Scientist: The target is the HSR domain of the mouse autoimmune regulator, and the binder is an antibody Fv.

The target sequence: MAGGDGMLRRLLRLHRTEIAVAIDSAFPLLHALADHDVVPEDKFQETLRLKEKEGCPQAFHALLSWLLTRDSGAILDFWRILFKDYNLERYSRLHSILDGFPKDVD

The starting Fv: VH: QVQLVQSGAEVKKPGSSVKVSCKASGYIFLFYNIHWVRQAPGQGLEWMGIIEILWGKSYYNQRFKGRVTITADESTSTAYMELSSLRSEDTAVYYCARALLGQTNADYWGQGTLVTVSS VL: DIVMTQTPLSLSVTPGQPASISCRSSQSLLSSKGTNLLHWYLQKPGQSPQLLIYKASNRFSGVPDRFSGSGSGTDFTLKISRVEAEDVGVYYCMQGLQRPYTFGQGTKLEIK

Predicted starting complex, target first:
């Protein structure tokens, strides 16, 4: 696999909106991202405010857009957290997104 | 186009170790787990362990009492299974197989690697 | 460990006739999400195992529709509506509920 900036970042960029639409609640994804230092406190609070104002999908689209500006380690940590069992269970549409990855990358 | 290509057959003496490789191509290695399964001559399938590539975490069938080590190298898309303290009853074909993370149904299997342990 | 028991262990079938293989587990394979984590594989002579049915009843891509799976909990069945010569091999059920994952003993299907 090419460097960490390559494939994982491209996948996030490609699926950003699809992922954001799948996230219909801030808990547990946002809180898990904060727990693992992927999302700092100021960004955590900003995302919660935007969720109240614009709705959860819009808030997460903004958060993921911000995340795309972070280093390769943050991108990898995001994927590791997104696909933890409790997030896969809470956000059922993530399964279909994951299933589609080989087709989208090809 | 998904392929899992394993290293070649090996003949080993009791007490030695073997390391079988499994080179993956045609898919996103990081998002699939790799199972290792063996089959002694004329026998059924026996699960040995699994590596979750995304998290770099391995789990083992305790039947092997710590003799198995499963690793992966993301840069080469290759998984490895090492079996130590070989016995004659370890003579088997060793398979790698992939499963999408979150699933346990392995969909593509390597061609198998025959390991023969004889004195 | 979850014990998987297949019956029959051997099956000889006239081409064009149906075949049925049973798989029983020592405990329920129903996950907390309501999914039966039972999978069926075929190992043709001299080949690696290939996935036929996953999660009890879902046919894997490219598998002919004469193969079907059913069952829930502890009792599962693989059916072949019309056996063909290419179906010869050993059929294994496998549980994916908890580690260590375990297989049935295998059912050898032969053409009569």
């Amino acid at each position: 696999m090419a460097g960490g900036d390559g494939m994982l970042r491209r996948l996030l960029r490609l699926h950003r909106t699809e992922i954001a639409v799948a996230i219909d609640s801030a808990f547990p994804l946002l809180h898990a991202l904060a727990d693992h230092d992927v999302v700092p406190e100021d960004k955590f609070q900003e995302t919660l405010r935007l969720k109240e104002k614009e709705g959860c999908p819009q808030a997460f689209h903004a958060l993921l857009s911000w995340l795309l500006t972070r280093d390769s380690g943050a991108i990898l940590d995001f994927w590791r957290i997104l696909f933890k069992d409790y997030n896969l269970e809470r956000y059922s549409r993530l399964h279909s997104i994951l299933d589609g990855f080989p087709k989208d990358v090809d | 186009q998904v392929q899992l290509v394993q290293s070649g057959a090996e003949v080993k003496k009791p007490g030695s170790s073997v390391k079988v490789s499994c080179k993956a191509s045609g898919y996103i290695f990081l998002f699939y787990n790799i199972h290792w399964v063996r089959q002694a001559p004329g026998q059924g399938l026996e699960w040995m362990g699994i590596i979750e590539i995304l998290w770099g975490k391995s789990y083992y069938n305790q039947r092997f009492k710590g003799r198995v080590t499963i690793t992966a190298d993301e840069s080469t898309s290759t998984a490895y299974m090492e079996l130590s303290s070989l016995r004659s009853e370890d003579t088997a074909v060793y398979y790698c197989a992939r499963a999408l993370l979150g699933q346990t149904n392995a969909d593509y299997w390597g061609q198998g690697t025959l390991v023969t342990v004889s004195s | 460990d979850i014990v998987m028991t297949q019956t029959p262990l051997s099956l000889s079938v006239t081409p064009g006739q149906p075949a049925s293989i049973s798989c029983r587990s020592s405990q329920s394979l129903l996950s907390s999400k309501g999914t039966n984590l039972l999978h069926w594989y075929l190992q043709k002579p001299g080949q690696s195992p290939q996935l036929l049915i996953y999660k009890a009843s879902n046919r894997f891509s490219g598998v002919p529709d004469r193969f079907s799976g059913s069952g829930s909990g502890t009792d599962f069945t693989l059916k072949i509506s019309r056996v063909e010569a290419e179906d010869v091999g050993v059929y294994y059920c496998m549980q994916g509920l908890q580690r260590p994952y375990t297989f049935g003993q295998g059912t050898k299907l032969e053409i009569k």

What is the site like?

Colleague: It is mostly helical, with a hydrophobic patch formed by Met7, Leu8, Leu11, Trp79, Phe83, Leu98 and the loop residue Phe101. Its polar residues include Arg80, Glu89, His95 and Asp99. Every structure and binding verdict here is computed from a modeled interface, not measured.

Scientist: I'll mark the binder's heavy and light chains H: and L: and leave target residues bare, numbering sequentially along each chain. Each candidate is built on, and compared with, the best design so far, the template. Does H:Leu101Ile bind less or more avidly than the start?

Colleague: Slightly more avidly, by prediction, so it becomes the template. Either side chain at this CDR-H3 position rests against Phe83 and Leu98. Isoleucine's branching may fit a little better, but the contacts don't explain the gain.

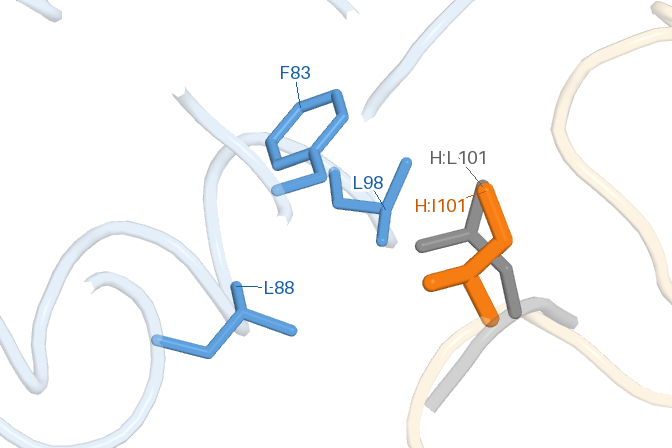
H:Leu101Ile beside Phe83, Leu88 and Leu98, with the old side chain gray, the new one orange and target residues blue. Throughout, dashed lines are the polar contacts of just the one model drawn; the description keeps to bonds found in a majority of the models.

Scientist: How's binding affected by H:Phe31Val?

Colleague: Very negatively, in the model. This CDR-H1 phenylalanine nestles among Leu8, Leu11, Trp79, Phe83, Leu98 and Phe101. With valine, the Fv cannot be placed reliably, probably because so short a side chain cannot span the patch.

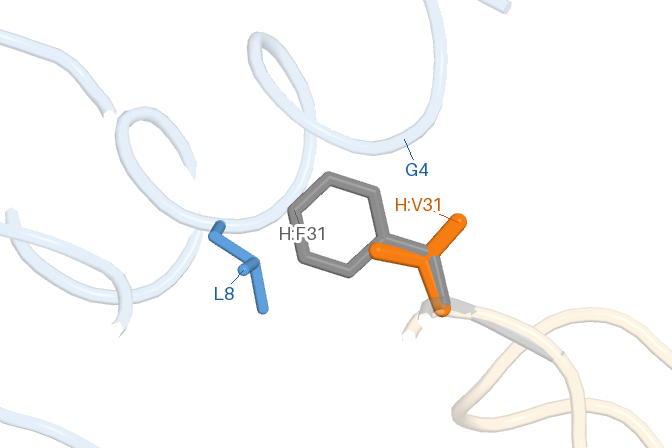
H:Phe31Val near Gly4 and Leu8, with the old binder laid onto the new pose.

Scientist: Is H:Tyr27Phe + H:Ile28Asp + H:Leu54Tyr predicted to bind more strongly?

Colleague: No, it appears to bind far more weakly, with no dependable pose. In the template, H:Tyr27 hydrogen-bonds to Lys103, backbone to backbone, H:Ile28 lies against Met7, Phe101 and Val105, and H:Leu54 meets Arg80 and Phe83. Aspartate among hydrophobic neighbors is a plausible cost, but the mutations can't be separated.

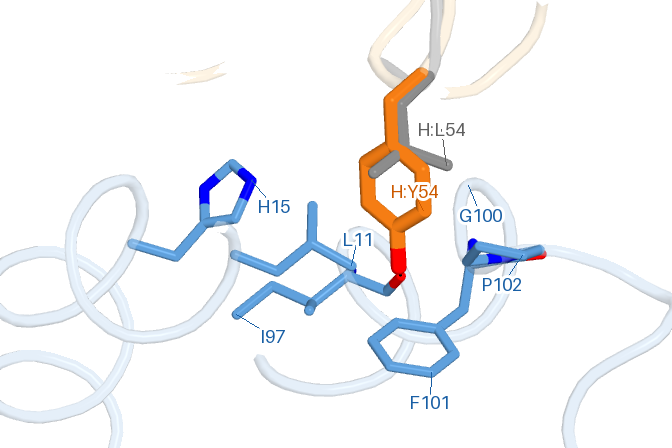
H:Leu54Tyr with Leu11, His15, Ile97 and Phe101, the old binder overlaid on the new pose.

Scientist: Suppose H:Gly26Tyr + H:Ile28Met + H:Gln103Tyr were introduced. What would happen to binding?

Colleague: Little change is predicted, so the template stays. H:Tyr26 only grazes Lys103. H:Met28 keeps isoleucine's partners and adds Leu11 and Pro102, while H:Tyr103 trades a faint touch on His95 for a hydrogen bond to Asp99. Extra contacts need not bring a net gain.

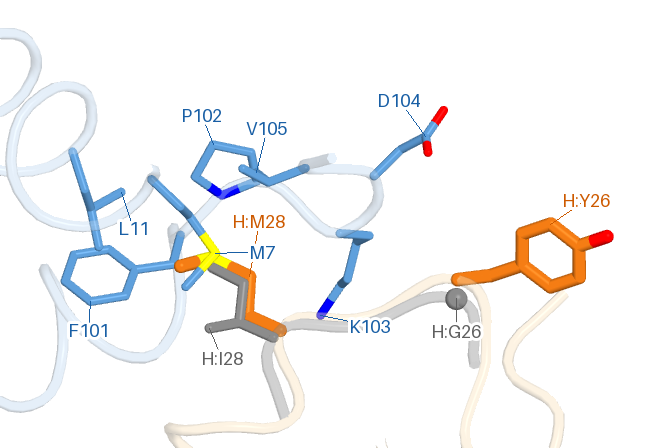
H:Ile28Met and H:Gly26Tyr with Met7, Leu11 and the stretch from Phe101 to Val105.

Scientist: Does H:Gly56Glu reduce affinity?

Colleague: No, it slightly raises predicted affinity, and it is carried forward. Glycine at this CDR-H2 position has no lasting contact, whereas glutamate reaches Arg80 and forms a salt bridge. That charge pairing probably supplies the gain.

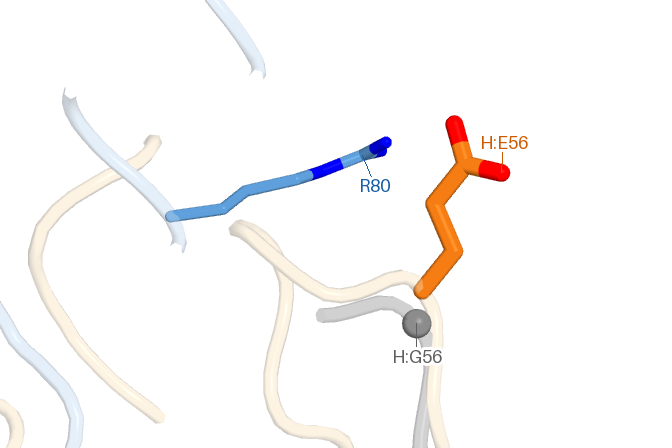
H:Gly56Glu beside Arg80.

Scientist: Does H:Gly102Tyr + H:Gln103Arg + L:Lys33Ser bind less or more avidly than the template?

Colleague: Less avidly, the model says. Where glycine made only glancing contact, H:Tyr102 covers Leu88, His95 and Leu98 and hydrogen-bonds to Asp99. H:Arg103 forms a salt bridge with Asp99, and L:Ser33 loses lysine's contact with Glu89. The pose shifts, and H:Phe31 lets go of Leu11 and Leu98, which may outweigh the additions.

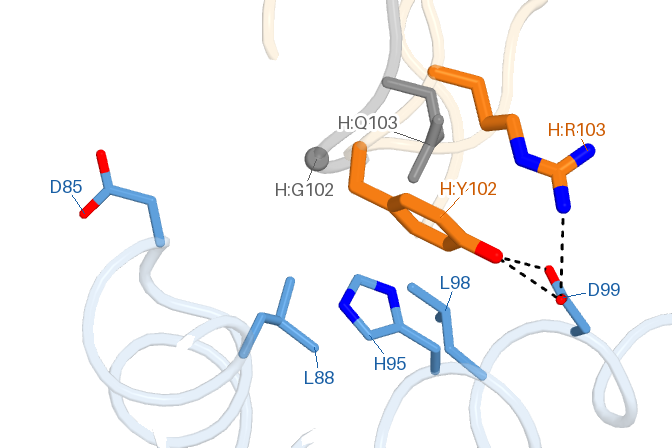
H:Gly102Tyr and H:Gln103Arg with Asp85, Leu88, His95, Leu98 and Asp99.

Scientist: How's binding affected by H:Asn105Tyr + L:Lys33Ser + L:Thr35Ile?

Colleague: Positively, by prediction, and all three enter the template. In CDR-L1, L:Lys33 leaned against Glu89, and this time the serine hydrogen-bonds to it. The other two positions have no persistent target contact before or after. The new bond may help, though this candidate alone can't assign credit.

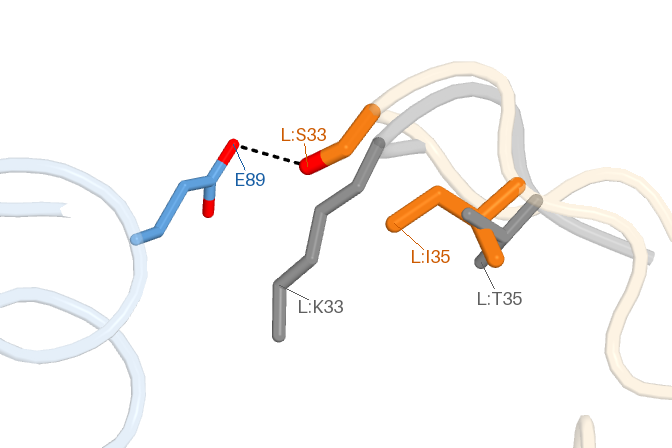
L:Lys33Ser and L:Thr35Ile with Glu89.

Scientist: Is H:Ile53Pro predicted to bind more strongly?

Colleague: No, it appears comparable and isn't kept. Neither residue at this CDR-H2 position steadily engages the target. Elsewhere, CDR-H1 gains contacts with Pro102 and Val105 while the hydrogen bonds to His95 and Glu89 disappear, perhaps an even trade.

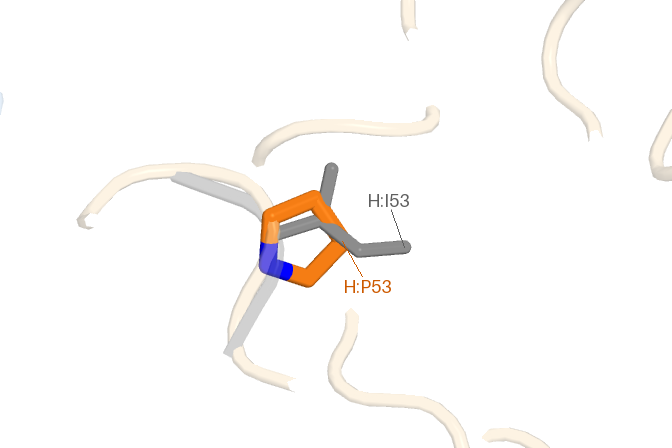
H:Ile53Pro, with no target residue near enough to draw.

Scientist: Suppose we introduce H:Gly26His + H:Trp55Glu + H:Gly102Leu. What happens to binding?

Colleague: It is expected to weaken greatly. H:Trp55 lies against Arg80 and Phe83 and hydrogen-bonds to the Arg80 backbone, while glutamate hardly reaches them. H:His26 gains a backbone bond with Val105, and H:Leu102 meets Leu88 and Leu98. But the pose shifts, taking H:Phe31 off Leu98 and H:Leu100 off Leu98 and Asp99. The lost packing probably dominates.

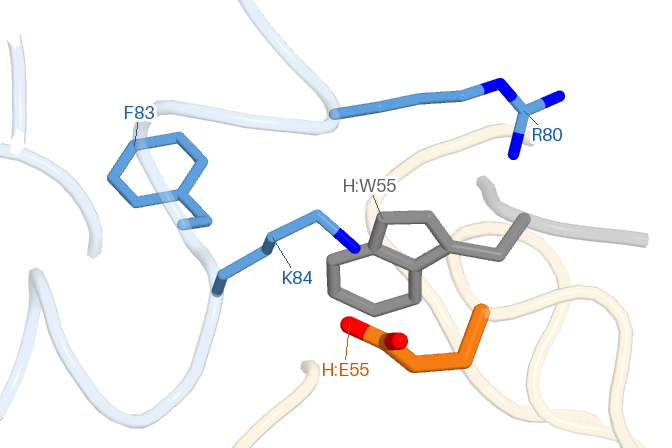
H:Trp55Glu with Arg80, Phe83 and Lys84.

Scientist: Does L:Ser33Lys reduce affinity?

Colleague: Yes, it reduces modeled affinity. The restored lysine merely brushes Glu89, so serine's hydrogen bond is gone, as is the one between H:Gln103 and His95. This reversal isolates the serine's contribution in this template. A short hydroxyl seems better placed here than a long, flexible side chain, even one of complementary charge.

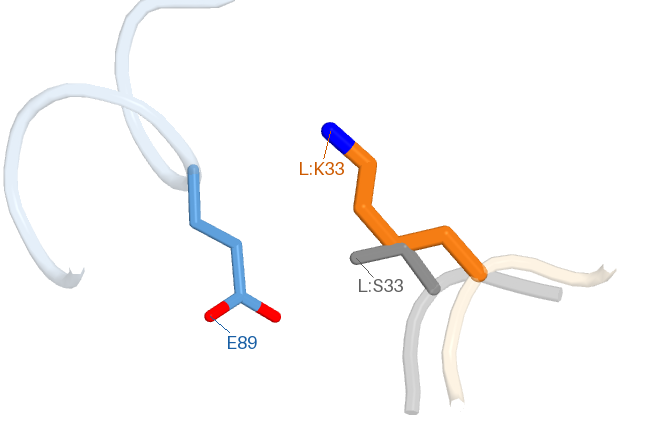
L:Ser33Lys beside Glu89.

Scientist: Would H:Trp55Tyr + H:Ile101Leu + H:Gln103Lys bind less or more avidly?

Colleague: Less avidly, as computed. H:Tyr55 hydrogen-bonds to the backbone of Arg80, Phe83 and Lys84 but gives up tryptophan's packing against Phe83. H:Leu101 exchanges Leu98 for Phe83 and a backbone bond to His95. H:Lys103 touches His95 without glutamine's hydrogen bond, and H:Leu100 loses Asp99. No single mutation can be blamed.

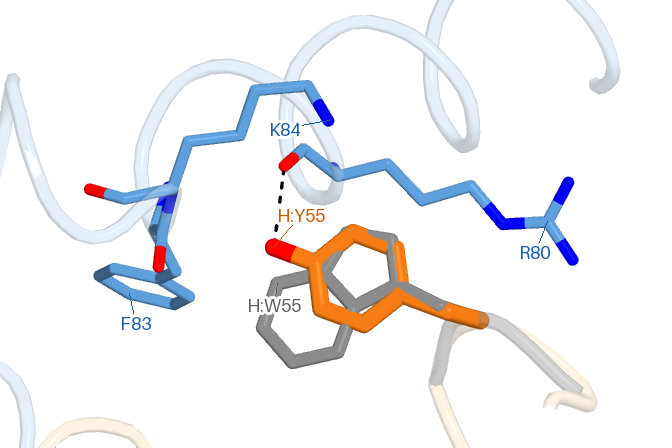
H:Trp55Tyr with Arg80, Phe83 and Lys84.

Scientist: How's binding affected by H:Gln103Glu?

Colleague: Probably negatively, though the prediction is uncertain. Glutamate keeps the hydrogen bond to His95 and also presses against it, so the local contacts don't explain a decline. The loss of the bond between L:Ser33 and Glu89 might contribute.

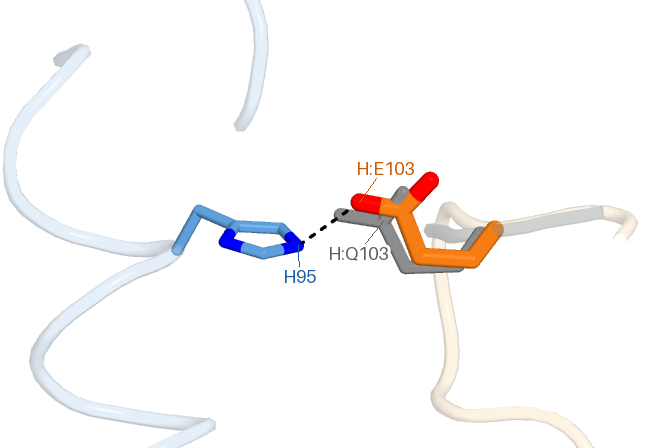
H:Gln103Glu beside His95.

Scientist: Is H:Ile28Phe + H:Phe31Ile + H:Gly102Met predicted to bind more strongly?

Colleague: No, it appears much weaker, and no trustworthy pose emerges. The template covers the hydrophobic patch with H:Ile28 and H:Phe31, while H:Gly102 skims Leu88 and His95. Given the earlier valine result, I suspect the missing ring at H:31, though the other mutations may contribute.

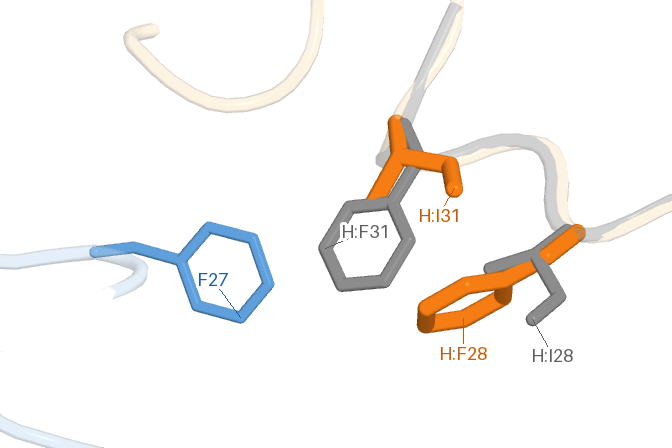
H:Phe31Ile and H:Ile28Phe with the target's Phe27, the old binder superimposed on the new pose.

Scientist: Suppose H:Leu30Met were introduced. What would binding do?

Colleague: It would hardly change, by prediction, so leucine stays. In CDR-H1, H:Leu30 sits against Leu8, whereas methionine only grazes Leu8 and Leu76. New contacts elsewhere, with Met1 and Val105, may compensate.

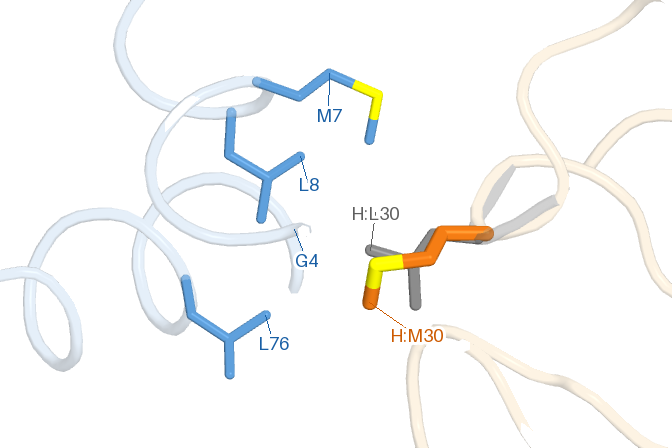
H:Leu30Met with Gly4, Met7, Leu8 and Leu76.

Scientist: Does H:Ile28Val + H:Trp55Gln + H:Gly102Tyr reduce affinity?

Colleague: No, predicted affinity stays about level, and the template is unchanged. H:Val28 holds Met7 and Leu11 but loses Phe101. H:Gln55 keeps the bond to the Arg80 backbone without tryptophan's packing. In a shifted pose, H:Phe31 loses Leu98, while H:Tyr102 settles against Leu88 and hydrogen-bonds to His95, possibly offsetting the losses.

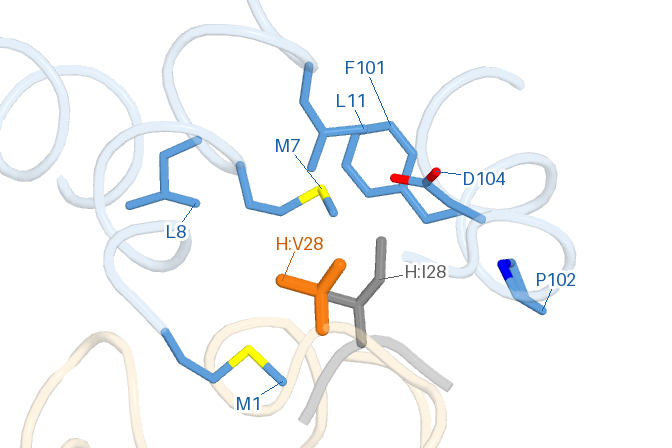
H:Ile28Val with Met7, Leu8, Leu11, Phe101 and Pro102.

Scientist: Can you tell me whether L:Tyr101Phe binds less or more avidly?

Colleague: About equally avidly in the model, and it isn't adopted. Neither ring at this CDR-L3 position stays in contact with the target, so the hydroxyl seems to matter little.

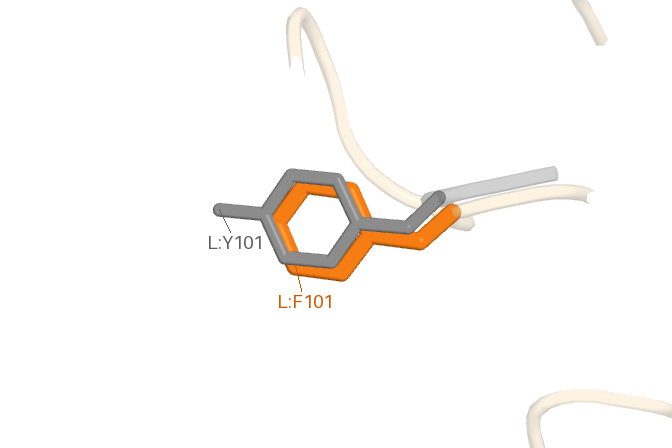
L:Tyr101Phe, with no target residue close enough to show.

Scientist: How's binding affected by H:Ile28Trp + H:Glu56Gln + L:Ser32His?

Colleague: Very negatively, as predicted. H:Trp28 keeps Met7 and Leu11 but leaves Phe101 for Pro102, Lys103 and Asp104. H:Gln56 forfeits the Arg80 salt bridge. L:His32 gains a hydrogen bond to Glu89 as L:Ser33 loses its own, and H:Phe31 loses Trp79. Crowding at the patch and the missing charge could both matter.

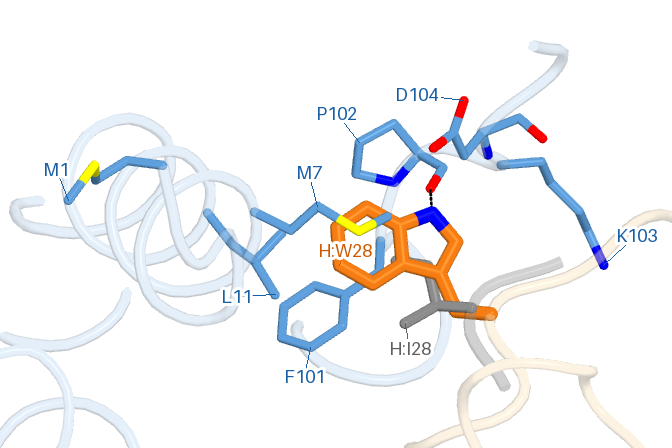
H:Ile28Trp with Met7, Leu11 and the stretch from Phe101 to Asp104.

Scientist: Is H:Leu54Asp predicted to bind more strongly?

Colleague: No, it appears to bind far more weakly. H:Leu54 lies along Arg80 and hydrogen-bonds to it through its own backbone. Aspartate might seem a natural partner for arginine, but the Fv takes a different pose, with H:Asp54 against Gly6, Met7 and Leu8. Leucine's nonpolar packing presumably helps hold the original arrangement.

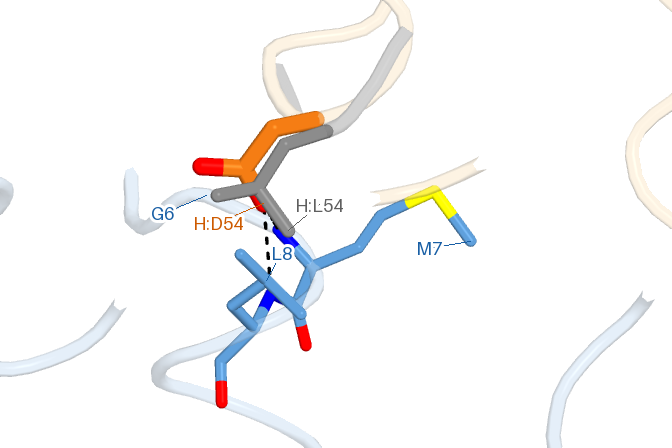
H:Leu54Asp with Gly6, Met7 and Leu8, the old binder laid onto the new pose.

Scientist: Which candidate is best overall?

Colleague: The one carrying H:Gly56Glu + H:Leu101Ile + H:Asn105Tyr + L:Lys33Ser + L:Thr35Ile. It is predicted to bind far better than the start, with a confidently modeled interface.

Its sequence: VH: QVQLVQSGAEVKKPGSSVKVSCKASGYIFLFYNIHWVRQAPGQGLEWMGIIEILWEKSYYNQRFKGRVTITADESTSTAYMELSSLRSEDTAVYYCARALIGQTYADYWGQGTLVTVSS VL: DIVMTQTPLSLSVTPGQPASISCRSSQSLLSSSGINLLHWYLQKPGQSPQLLIYKASNRFSGVPDRFSGSGSGTDFTLKISRVEAEDVGVYYCMQGLQRPYTFGQGTKLEIK

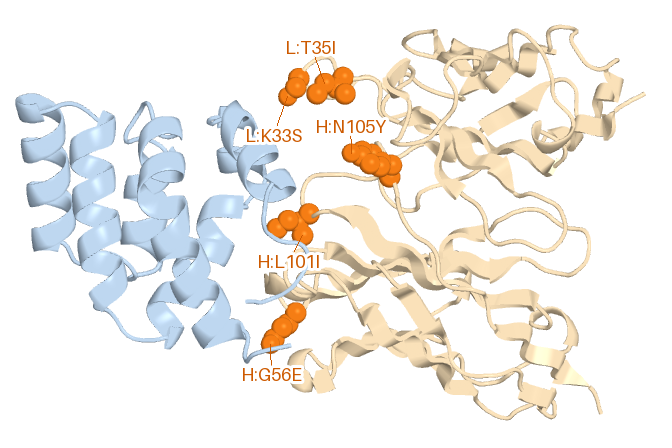
The whole final complex, with the target pale blue, the binder pale orange and side chains that differ from the start as orange spheres.

Scientist: What does this target want from a binder?

Colleague: The predictions favor phenylalanine at H:31 in the hydrophobic patch, flanked by medium-sized nonpolar residues at H:28 and H:30, with H:Leu100 and H:Ile101 against Leu98. Around Arg80 they favor leucine at H:54, glutamate at H:56 and a hydrogen-bond donor at H:55. Tryptophan there also covers Phe83, though glutamine is tolerated in one combination. Neutral hydrogen-bonding side chains suit the other polar contacts: L:Ser33 for Glu89 and, less certainly, H:Gln103 for His95.

They argue against a smaller aliphatic residue at H:31, aspartate at H:54 and lysine at L:33. Acidic residues at H:28 or H:55 and large aromatics at H:28 are suspect too, though seen only in combinations. Bulk at H:102 calls for caution, since those candidates show no net gain, and wherever they can be placed, the pose shifts and H:Phe31 loses part of its hold on the patch.